Reading a helical surface of mixed chemistry: a minibinder worked through change by change

How does a small protein hold on to a surface that is oily in one place and charged a few residues away? That is the problem posed by this site on the target, a DUF1330 domain-containing protein. Most of the site is helical. Ile68, Tyr69 and Val72 offer a greasy patch, Glu56 and Glu66 carry negative charge, Arg64 carries positive charge, and Thr60 and Asn65 ask for hydrogen bonds. Cys59 and Pro62 lie among them. A binder has to answer each of these in the right place.

Every structure and every outcome here is computed; nothing was measured in the laboratory. Whether any of these designs really binds is unknown.

The target chain is: MTAKIPEEGIEKFNEYESHVLPLLHEHGAKMERRLQSPDRLIEIHIIWFPSSQSFENYCTDPRRNEHIYLLVESGAEIELRVMKDLK

The binder is a 72-residue minibinder, and the first incumbent is: GPYPNRIYLMVRDPEDPNSEKLLSFEVDRSGLSEEEVREVYRRLSERVKESGGIISEEEAKRLAEEFVEELR

The two are predicted to dock like this:
């Protein structure tokens, strides 16, 4: 996942993350890397999921969906890419 | 949330299954408790899973309206 966050939306984006990132563990996922640009306007997450079903279950978790309005209000642009681990 | 008649739903993008797409639509949820609203989200999530993570905004809205009426 890559997030590009307007400066005025950083607080709303952080609030969104505080609700949805804890849900990862309930789906057996692991945050392997969480990277932030020096200006805090870009975040990059490398997240491992044990299966595609686990990923889909996280994406459709009603607790995640209840907080999506915070992401919308932040104005953040999210890019999600499924990747193969080459090692 | 602060938008009592709006549902937000993140689904897989049919044009790029490696990406998510945000759906946003109006549904009159008046008369439902917070627990009943969560049940609407749970049912939507189940139907999205049954469809392989992809649903149109029109179908999601139709289902949401159906679930709201069933719970009233």
């Amino acid at each position: 996942m890559t997030a590009k966050i307007p400066e005025e939306g950083i607080e709303k984006f952080n609030e969104y993350e505080s609700h949805v990132l804890p849900l990862l563990h309930e789906h057996g996922a692991k945050m392997e890397r969480r990277l932030q640009s020096p200006d805090r306007l870009i975040e990059i997450h490398i997240i491992w999921f044990p299966s595609s079903q686990s990923f889909e279950n996280y994406c459709t978790d009603p607790r995640r969906n209840e907080h999506i309005y915070l992401l919308v209000e932040s104005g953040a642009e999210i890019e999600l890419r499924v990747m193969k681990d080459l090692k | 949330g602060p938008y009592p008649n709006r549902i937000y739903l993140m689904v897989r993008d049919p044009e790029d299954p490696n990406s998510e797409k945000l759906l946003s639509f109006e549904v009159d949820r008046s008369g439902l408790s917070e627990e009943e609203v969560r049940e609407v989200y749970r049912r939507l999530s189940e139907r999205v899973k049954e469809s392989g993570g992809i649903i149109s905004e029109e179908e999601a809205k139709r289902l949401a309206e159906e679930f709201v009426e069933e719970l009233r």

Each candidate below is compared with the incumbent of the moment, and a candidate predicted to do better takes its place.

After Gly53 to Asn, how well is this binder predicted to bind? Probably about as well as before, so the incumbent stays. Residue 53 is in a binder loop, where Gly53 only grazes the target's Glu56. Asn53 hydrogen-bonds to the backbone of Glu56 and rests against Thr60. The polar side chain suits this polar spot, but the added contacts seem to bring little net gain.

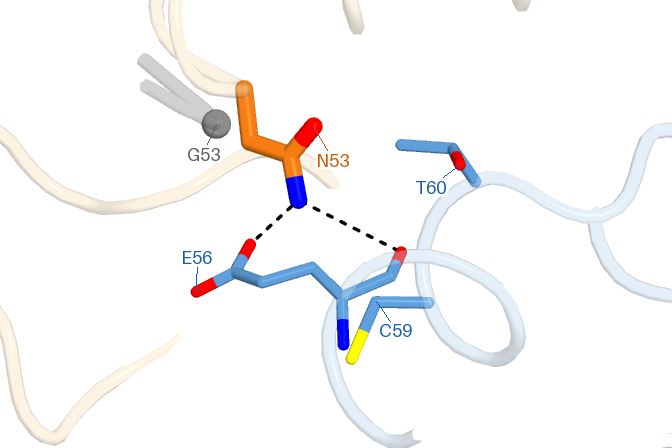
Gly53 to Asn in close-up, with the old side chain gray, the new one orange, and the target's Glu56, Cys59 and Thr60 blue. Each close-up shows one of several predicted models, with close polar atoms joined by dashes; the text follows the consensus of the predictions, so the two can differ.

Will Pro2 to Phe let the binder engage the target more strongly? No, less strongly, by prediction, and the incumbent stays. Pro2 is in the loop at the start of the chain and sits against the target's Tyr69. The model cannot place Phe2 with confidence, so the old contact is no longer assured. Perhaps the bulkier ring does not fit there beside the binder's own Tyr3.

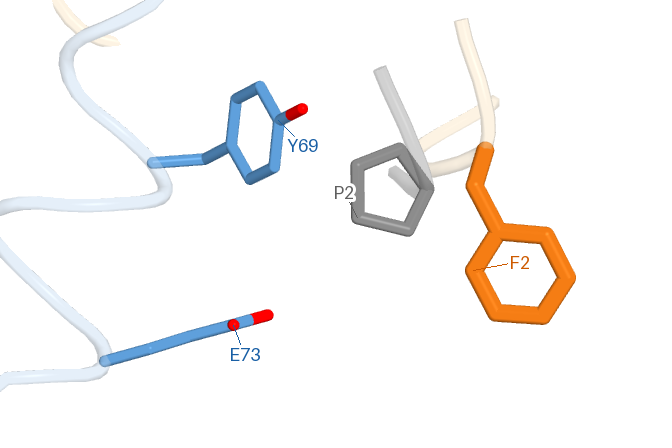
Pro2 to Phe in close-up, with the target's Tyr69 and Glu73.

When compared with the incumbent, has the candidate with Pro2 to Phe, Tyr3 to Pro and Gly53 to Asn improved its predicted binding? Yes, it is expected to bind better, and it becomes the incumbent with all three changes. Phe2 now lies against Glu66. Pro3 keeps the contact with Tyr69 but gives up Tyr3's contact and hydrogen bond with Glu73. Asn53 touches Thr60. Phe2 alone looked worse and Asn53 alone made little difference, so the gain may depend on Pro3 or on the combination; no candidate separates the two.

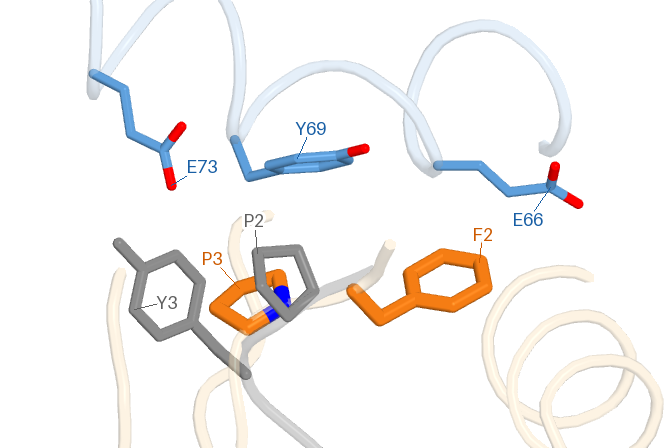
Pro2 to Phe and Tyr3 to Pro in close-up, with the target's Glu66, Tyr69 and Glu73.

After Tyr41 to Trp, Ser45 to Ala and Asn53 to Phe, how well is the binder predicted to bind? Probably far less well than before; the incumbent stays. In the incumbent, Tyr41 on the first helix lies on Asn65 and Glu66. Ser45, also on that helix, hydrogen-bonds to the backbone of Thr60 and to Asn65 and touches Pro62, while Asn53 touches Thr60. None of the three replacements is placed with confidence. Ala45 and Phe53 have no side-chain hydrogen bonds to offer, which may hurt here, but the blame cannot be divided.

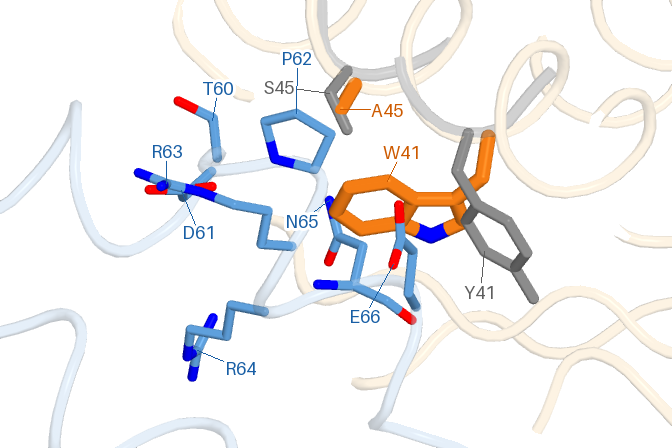
Tyr41 to Trp and Ser45 to Ala, laid onto the earlier design's pose, with target residues including Thr60, Pro62, Asn65 and Glu66.

Will Tyr8 to Glu with Glu20 to Asp let the binder engage the target more strongly? No, far less strongly, by prediction, and the incumbent stays. Tyr8, on the first strand, covers the greasy patch of Ile68, Tyr69 and Val72. Glu20, on the second strand, touches Cys59 and forms a salt bridge with Arg64. Neither new residue has a confident position. A charged Glu8 is probably a poor match for an oily patch, though this pair does not show how much each change costs.

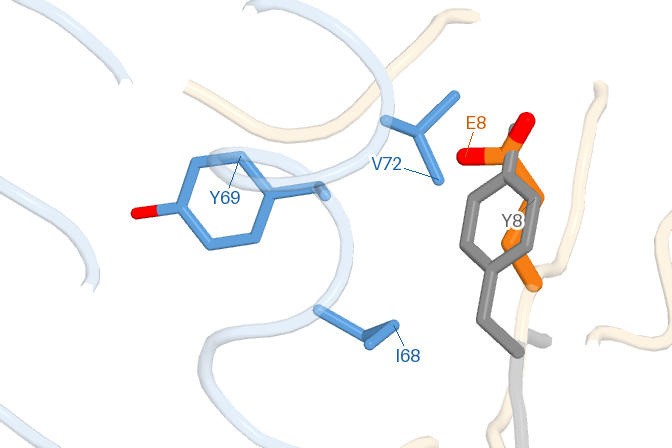
Tyr8 to Glu in close-up, with the target's Ile68, Tyr69 and Val72.

When compared with the incumbent, does Glu20 to Asp on its own improve predicted binding? No, binding is expected to decline, and the incumbent stays. The charge is unchanged, but Asp is shorter than Glu, and the model no longer places it confidently against Cys59 and Arg64. The likely lesson is that reach matters here as well as charge.

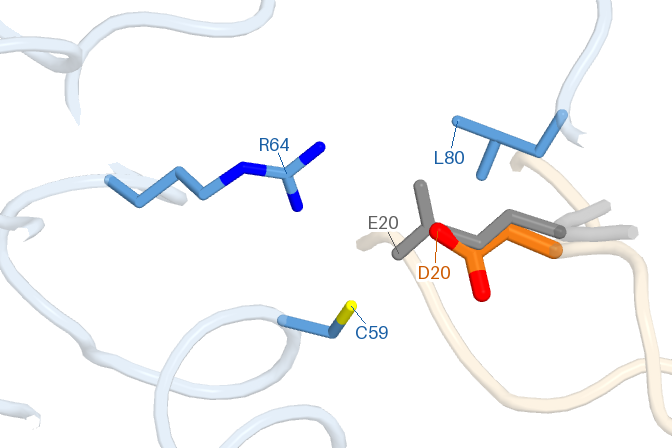
Glu20 to Asp in close-up, with the target's Cys59, Arg64 and Leu80.

After Tyr8 to Pro, how well is the binder predicted to bind? Probably less well than before, so the incumbent stays. Tyr8's broad ring spans Ile68, Tyr69 and Val72; Pro8 is smaller, is not aromatic, and has no confident placement. Pro also lacks the backbone NH that strands use for pairing, which may add to the cost.

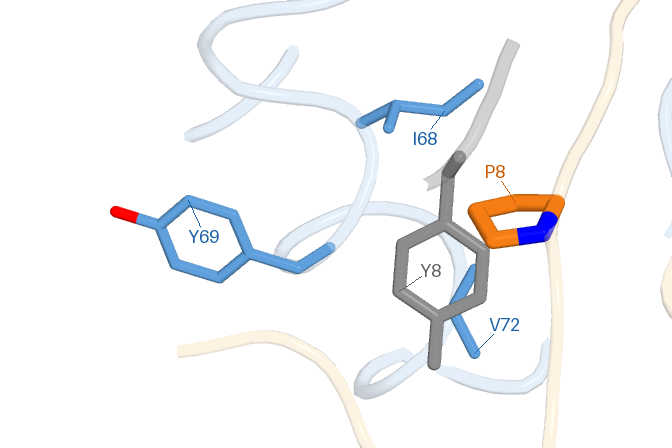
Tyr8 to Pro in close-up, with the target's Ile68, Tyr69 and Val72.

Will Asp16 to Asn with Val48 to Tyr let the binder engage the target more strongly? Yes, more strongly, by prediction, and both changes carry forward in a new incumbent. Residue 16, in a loop, has no steady contact with the target before or after. On the first helix, Val48 only skims Thr60, whereas Tyr48 rests firmly on it. Arg42's contact with Pro62 and Ser45's hydrogen bond to Asn65 are lost. The larger aromatic side chain may explain the gain, but the two changes arrive together.

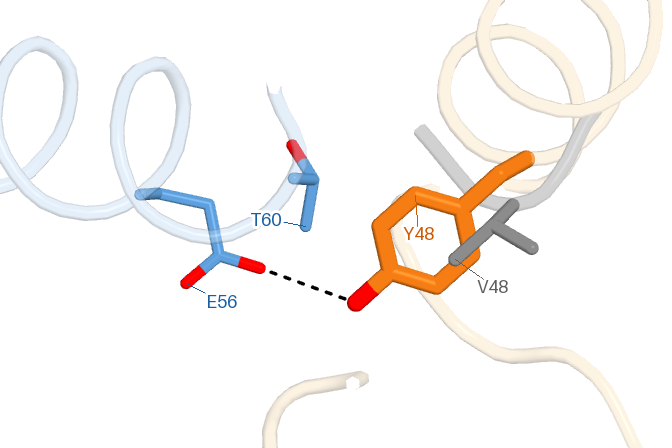
Val48 to Tyr in close-up, with the target's Glu56 and Thr60.

When compared with the incumbent, has Arg29 to Leu improved predicted binding? Yes, it is expected to improve, and Leu29 joins the incumbent. Neither Arg29 nor Leu29, in a loop, steadily touches the target. Elsewhere Asn53 gains a hydrogen bond to Thr60, while Met10 loses its contact with Ile68. These small shifts do not clearly explain the result.

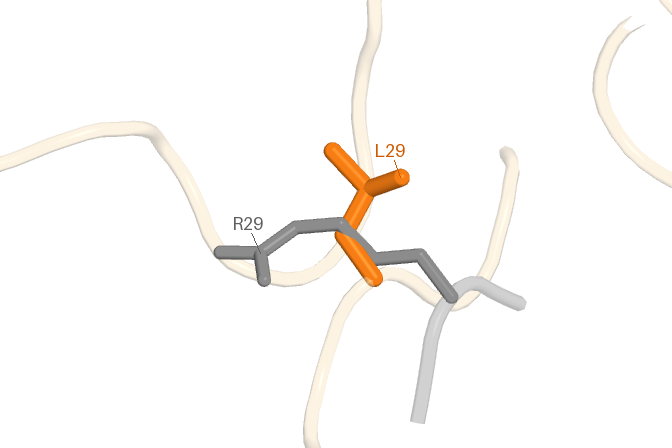
Arg29 to Leu in close-up, where no target residue is close enough to be drawn.

After Tyr8 to Pro, now tried on the newer incumbent, how well is the binder predicted to bind? Probably far less well than before; the incumbent stays. The contacts at stake are the same as in the earlier test, Ile68, Tyr69 and Val72, and Pro8 again lacks a confident position. Loss of the aromatic ring remains the simplest inference.

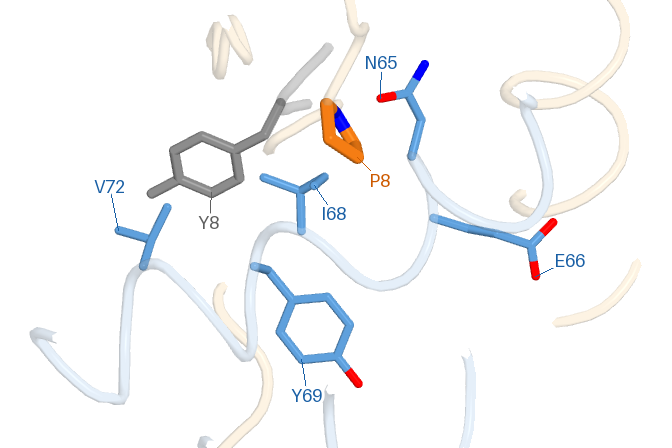
Tyr8 to Pro, laid onto the earlier design's pose, with the target's Asn65, Glu66, Ile68, Tyr69 and Val72.

Will Pro3 to Phe let the binder engage the target more strongly? No, far less strongly, by prediction, and Pro3 stays in the incumbent. Phe3 still touches Tyr69, and the binder's Pro4 now does too. In exchange, the Gly1 backbone hydrogen bond to Tyr69, Phe2's contact with Glu66 and Asn53's hydrogen bond to Thr60 all disappear. A bulkier residue here may disturb its neighbors in the loop.

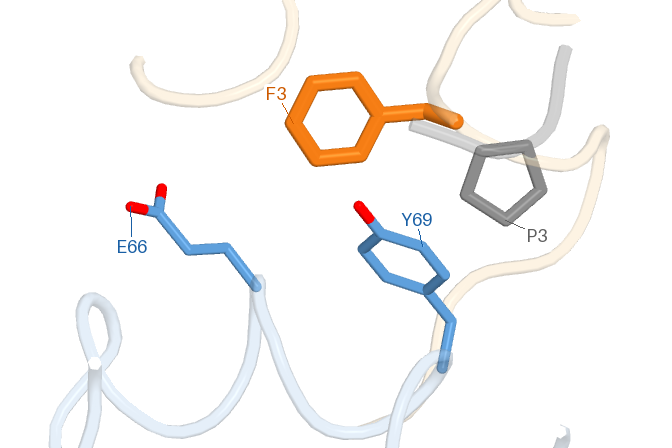
Pro3 to Phe in close-up, with the target's Glu66 and Tyr69.

When compared with the incumbent, has the candidate with Phe2 to Ser, Arg12 to Leu and Glu20 to Ile improved its predicted binding? No, it is expected to be far weaker, and the incumbent stays. Phe2 loses its place on Glu66, and Ser2 only brushes Tyr69. Arg12, on the first strand, gives up a salt bridge with Glu56, and Leu12 touches Phe55 instead. Glu20 gives up its salt bridge with Arg64 and its contact with Cys59, and Ile20 turns to Leu80. Tyr48's hydrogen bonds to Thr60 and Asn65 go as well. Swapping charged partners for oily side chains probably hurts, but the three changes cannot be weighed separately.

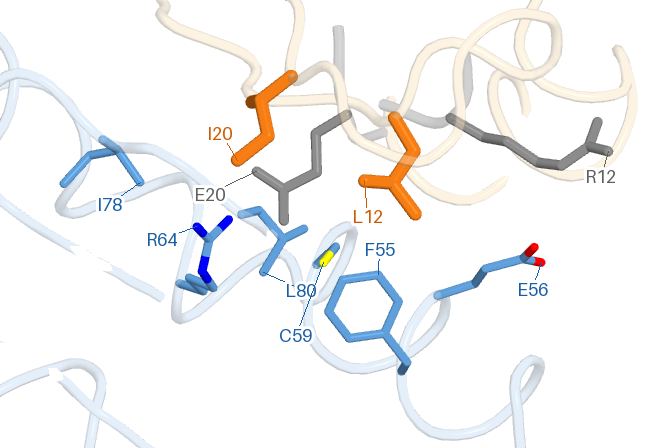
Arg12 to Leu and Glu20 to Ile in close-up, with target residues including Phe55, Glu56, Arg64 and Leu80.

After Tyr8 to Asp and Asn53 to Phe, how well is the binder predicted to bind? Probably far less well than before, so the incumbent stays. Asp8 is still drawn against Ile68, Tyr69 and Val72, and Phe53 touches Glu56 and Thr60. Yet Asn53's hydrogen bond to Thr60 is gone, as are Tyr48's to Thr60 and Asn65. Touching the patch is evidently not enough; a negative charge against oily side chains is a likely part of the trouble, though Phe53 shares the suspicion.

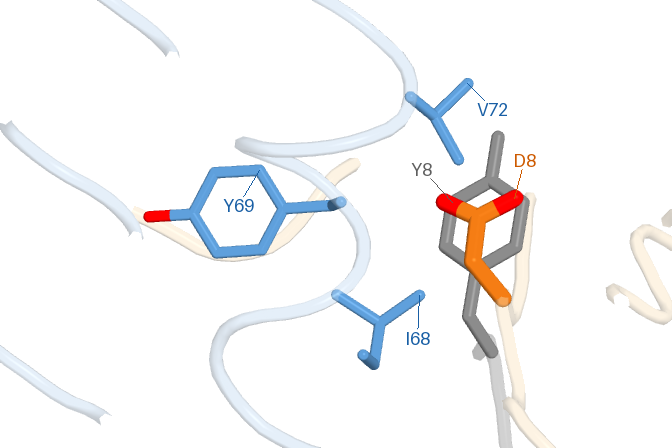
Tyr8 to Asp in close-up, with the target's Ile68, Tyr69 and Val72.

Will Leu22 to Ile let the binder engage the target more strongly? No, far less strongly, by prediction, and Leu22 stays. On the second strand, Leu22 lightly meets Ile68 and Val72, and Ile22 presses on them more fully. Ser45 also gains a hydrogen bond to the backbone of Thr60. But Tyr48's bond to that backbone and Asn53's to Thr60 are lost. The different shape of Ile may unsettle the fit, though the contacts alone hardly explain so large a drop.

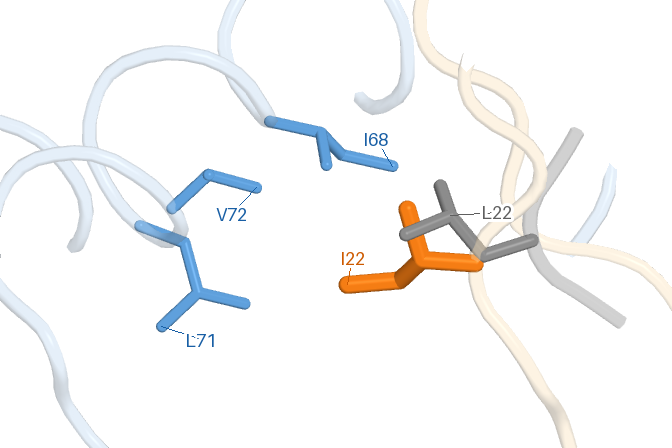
Leu22 to Ile in close-up, with the target's Ile68, Leu71 and Val72.

When compared with the incumbent, has the candidate with Pro3 to Lys, Leu9 to Ala and Tyr41 to Met improved its predicted binding? No, it is expected to be far weaker, and the incumbent stays. Pro3 touches Tyr69, Leu9 on the first strand touches Asn65, and Tyr41 covers Asn65 and Glu66. None of the replacements is positioned with confidence. Ala9 is much smaller than Leu9, which may cost contact, but no single change can be held responsible.

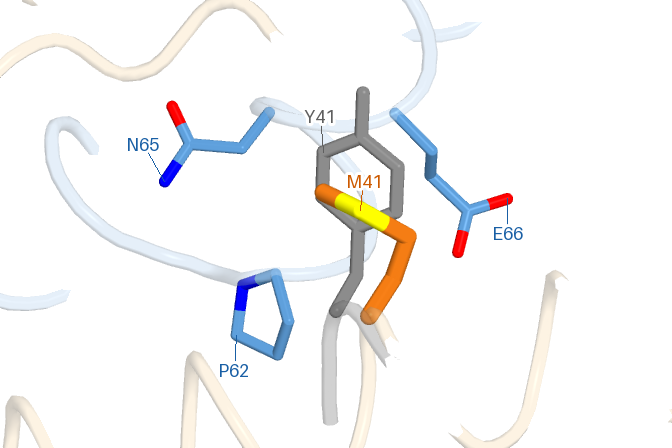
Tyr41 to Met, laid onto the earlier design's pose, with the target's Pro62, Asn65 and Glu66.

After Tyr8 to Val, Tyr41 to Lys and Ser45 to Gln, how well is the binder predicted to bind? Probably far less well than before; the incumbent stays. The old residues meet the greasy patch (Tyr8), Asn65 and Glu66 (Tyr41), and Pro62 (Ser45). The new ones have no dependable positions. Lys41 could in principle attract Glu66, yet the candidate still falls. Two aromatic rings are lost at once, a plausible but unseparated cause.

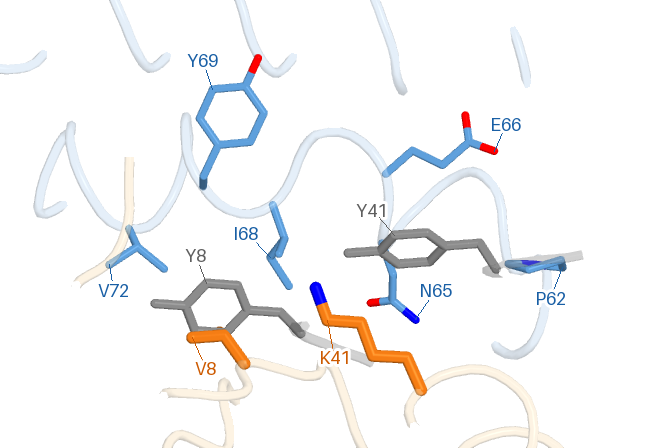
Tyr8 to Val and Tyr41 to Lys in close-up, with target residues including Asn65, Glu66, Ile68, Tyr69 and Val72.

Will Val11 to Phe let the binder engage the target more strongly? No, less strongly, by prediction, and the incumbent stays. Val11, on the first strand, lightly meets Thr60, and Phe11 rests on it. Met10 gains contacts with Ile68 and Leu71, and Asn18 gains a hydrogen bond to the backbone of Val82. Against that, Glu20 leaves Cys59 and Tyr48 loses its hydrogen bonds to Thr60 and Asn65. The larger ring may crowd out better-placed partners.

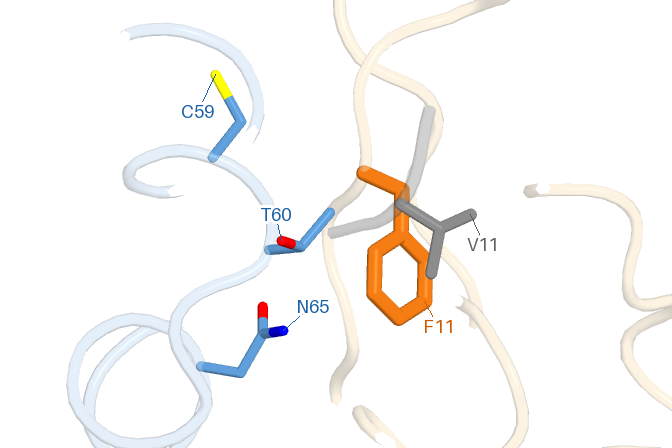
Val11 to Phe in close-up, with the target's Cys59, Thr60 and Asn65.

When compared with the incumbent, has Tyr48 to Val improved predicted binding? No, it is expected to decline greatly, and Tyr48 stays. Tyr48 touches Thr60 and hydrogen-bonds to its backbone and to Asn65; Val48 has no steady contact with the target. Arg12 also loses its salt bridge with Glu56. Ser45 and Asn53 pick up new hydrogen bonds, to the backbone of Thr60 and to Glu56, without making up the difference. Val cannot hydrogen-bond through its side chain, which probably matters here.

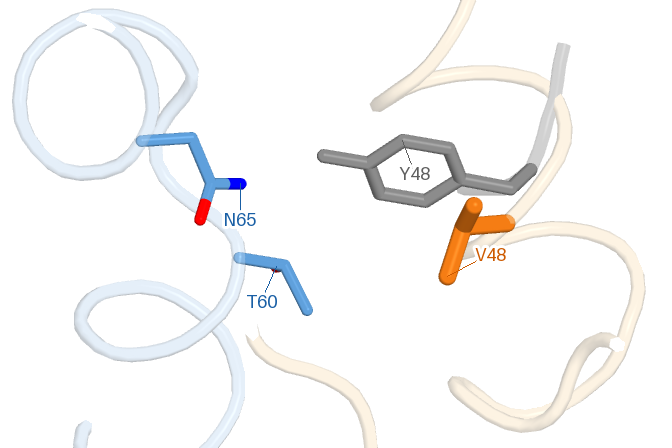
Tyr48 to Val in close-up, with the target's Thr60 and Asn65.

After Ser24 to Asp, how well is the binder predicted to bind? Probably better than before, and Asp24 enters the incumbent. Residue 24, on the second strand, has no steady contact with the target in either form. The one recorded shift is distant: Asn53 gains a hydrogen bond to Glu56. That is welcome, but it does not show how residue 24 brings about the gain.

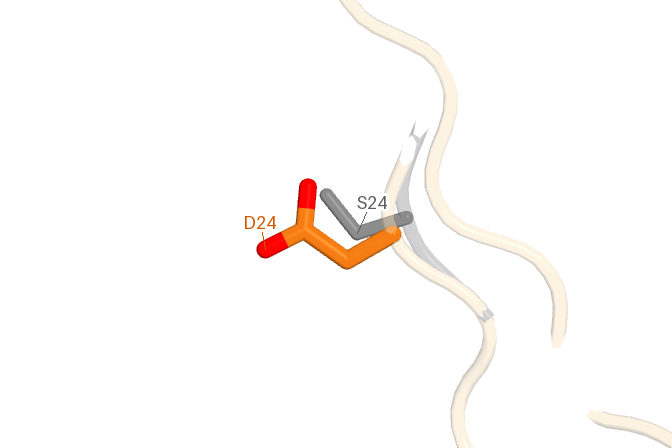
Ser24 to Asp in close-up, where no target residue is close enough to be drawn.

This candidate is the overall best, and it is predicted to be far better than the starting design. It carries Pro2 to Phe, Tyr3 to Pro, Asp16 to Asn, Ser24 to Asp, Arg29 to Leu, Val48 to Tyr and Gly53 to Asn.

The final binder chain is: GFPPNRIYLMVRDPENPNSEKLLDFEVDLSGLSEEEVREVYRRLSERYKESGNIISEEEAKRLAEEFVEELR

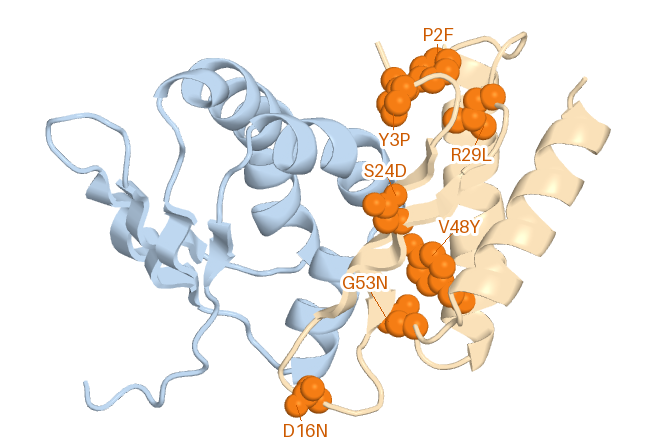
The whole final complex, with the target pale blue, the binder pale orange, and the side chains that differ from the start shown as orange spheres.

What does this target want from a binder, then? The predictions favor an aromatic Tyr at binder position 8, over Ile68, Tyr69 and Val72. Pro is worse there on its own, twice, and Glu, Asp and Val all appear in failed combinations. They also favor Tyr at 48, able both to cover Thr60 and to hydrogen-bond; going back to Val is costly. At 41, Tyr over Asn65 and Glu66 is the safe choice, since Trp, Met and Lys fail, though always in company.

Charge needs matching and reach. Glu at 20 is favored near Cys59 and Arg64: Asp alone is worse, although the final model shows only the Cys59 contact. Arg at 12 pairs with Glu56, and its one replacement, Leu, fails within a trio. Small polar Ser at 45 and Asn at 53 suit the region around Thr60 and Pro62, but the evidence against their replacements is again shared.

Compact Pro at 3 is favored over Phe beside Tyr69. Leu at 22 and Val at 11 are best left alone, because Ile and Phe there add contacts and still lose. Avoid, then, charge on the greasy patch, shortened acids near Arg64, and extra bulk bought at the price of hydrogen bonds around Thr60. Finally, Leu at 29 and Asp at 24 help in the predictions without touching the target, a reminder that contacts do not explain everything.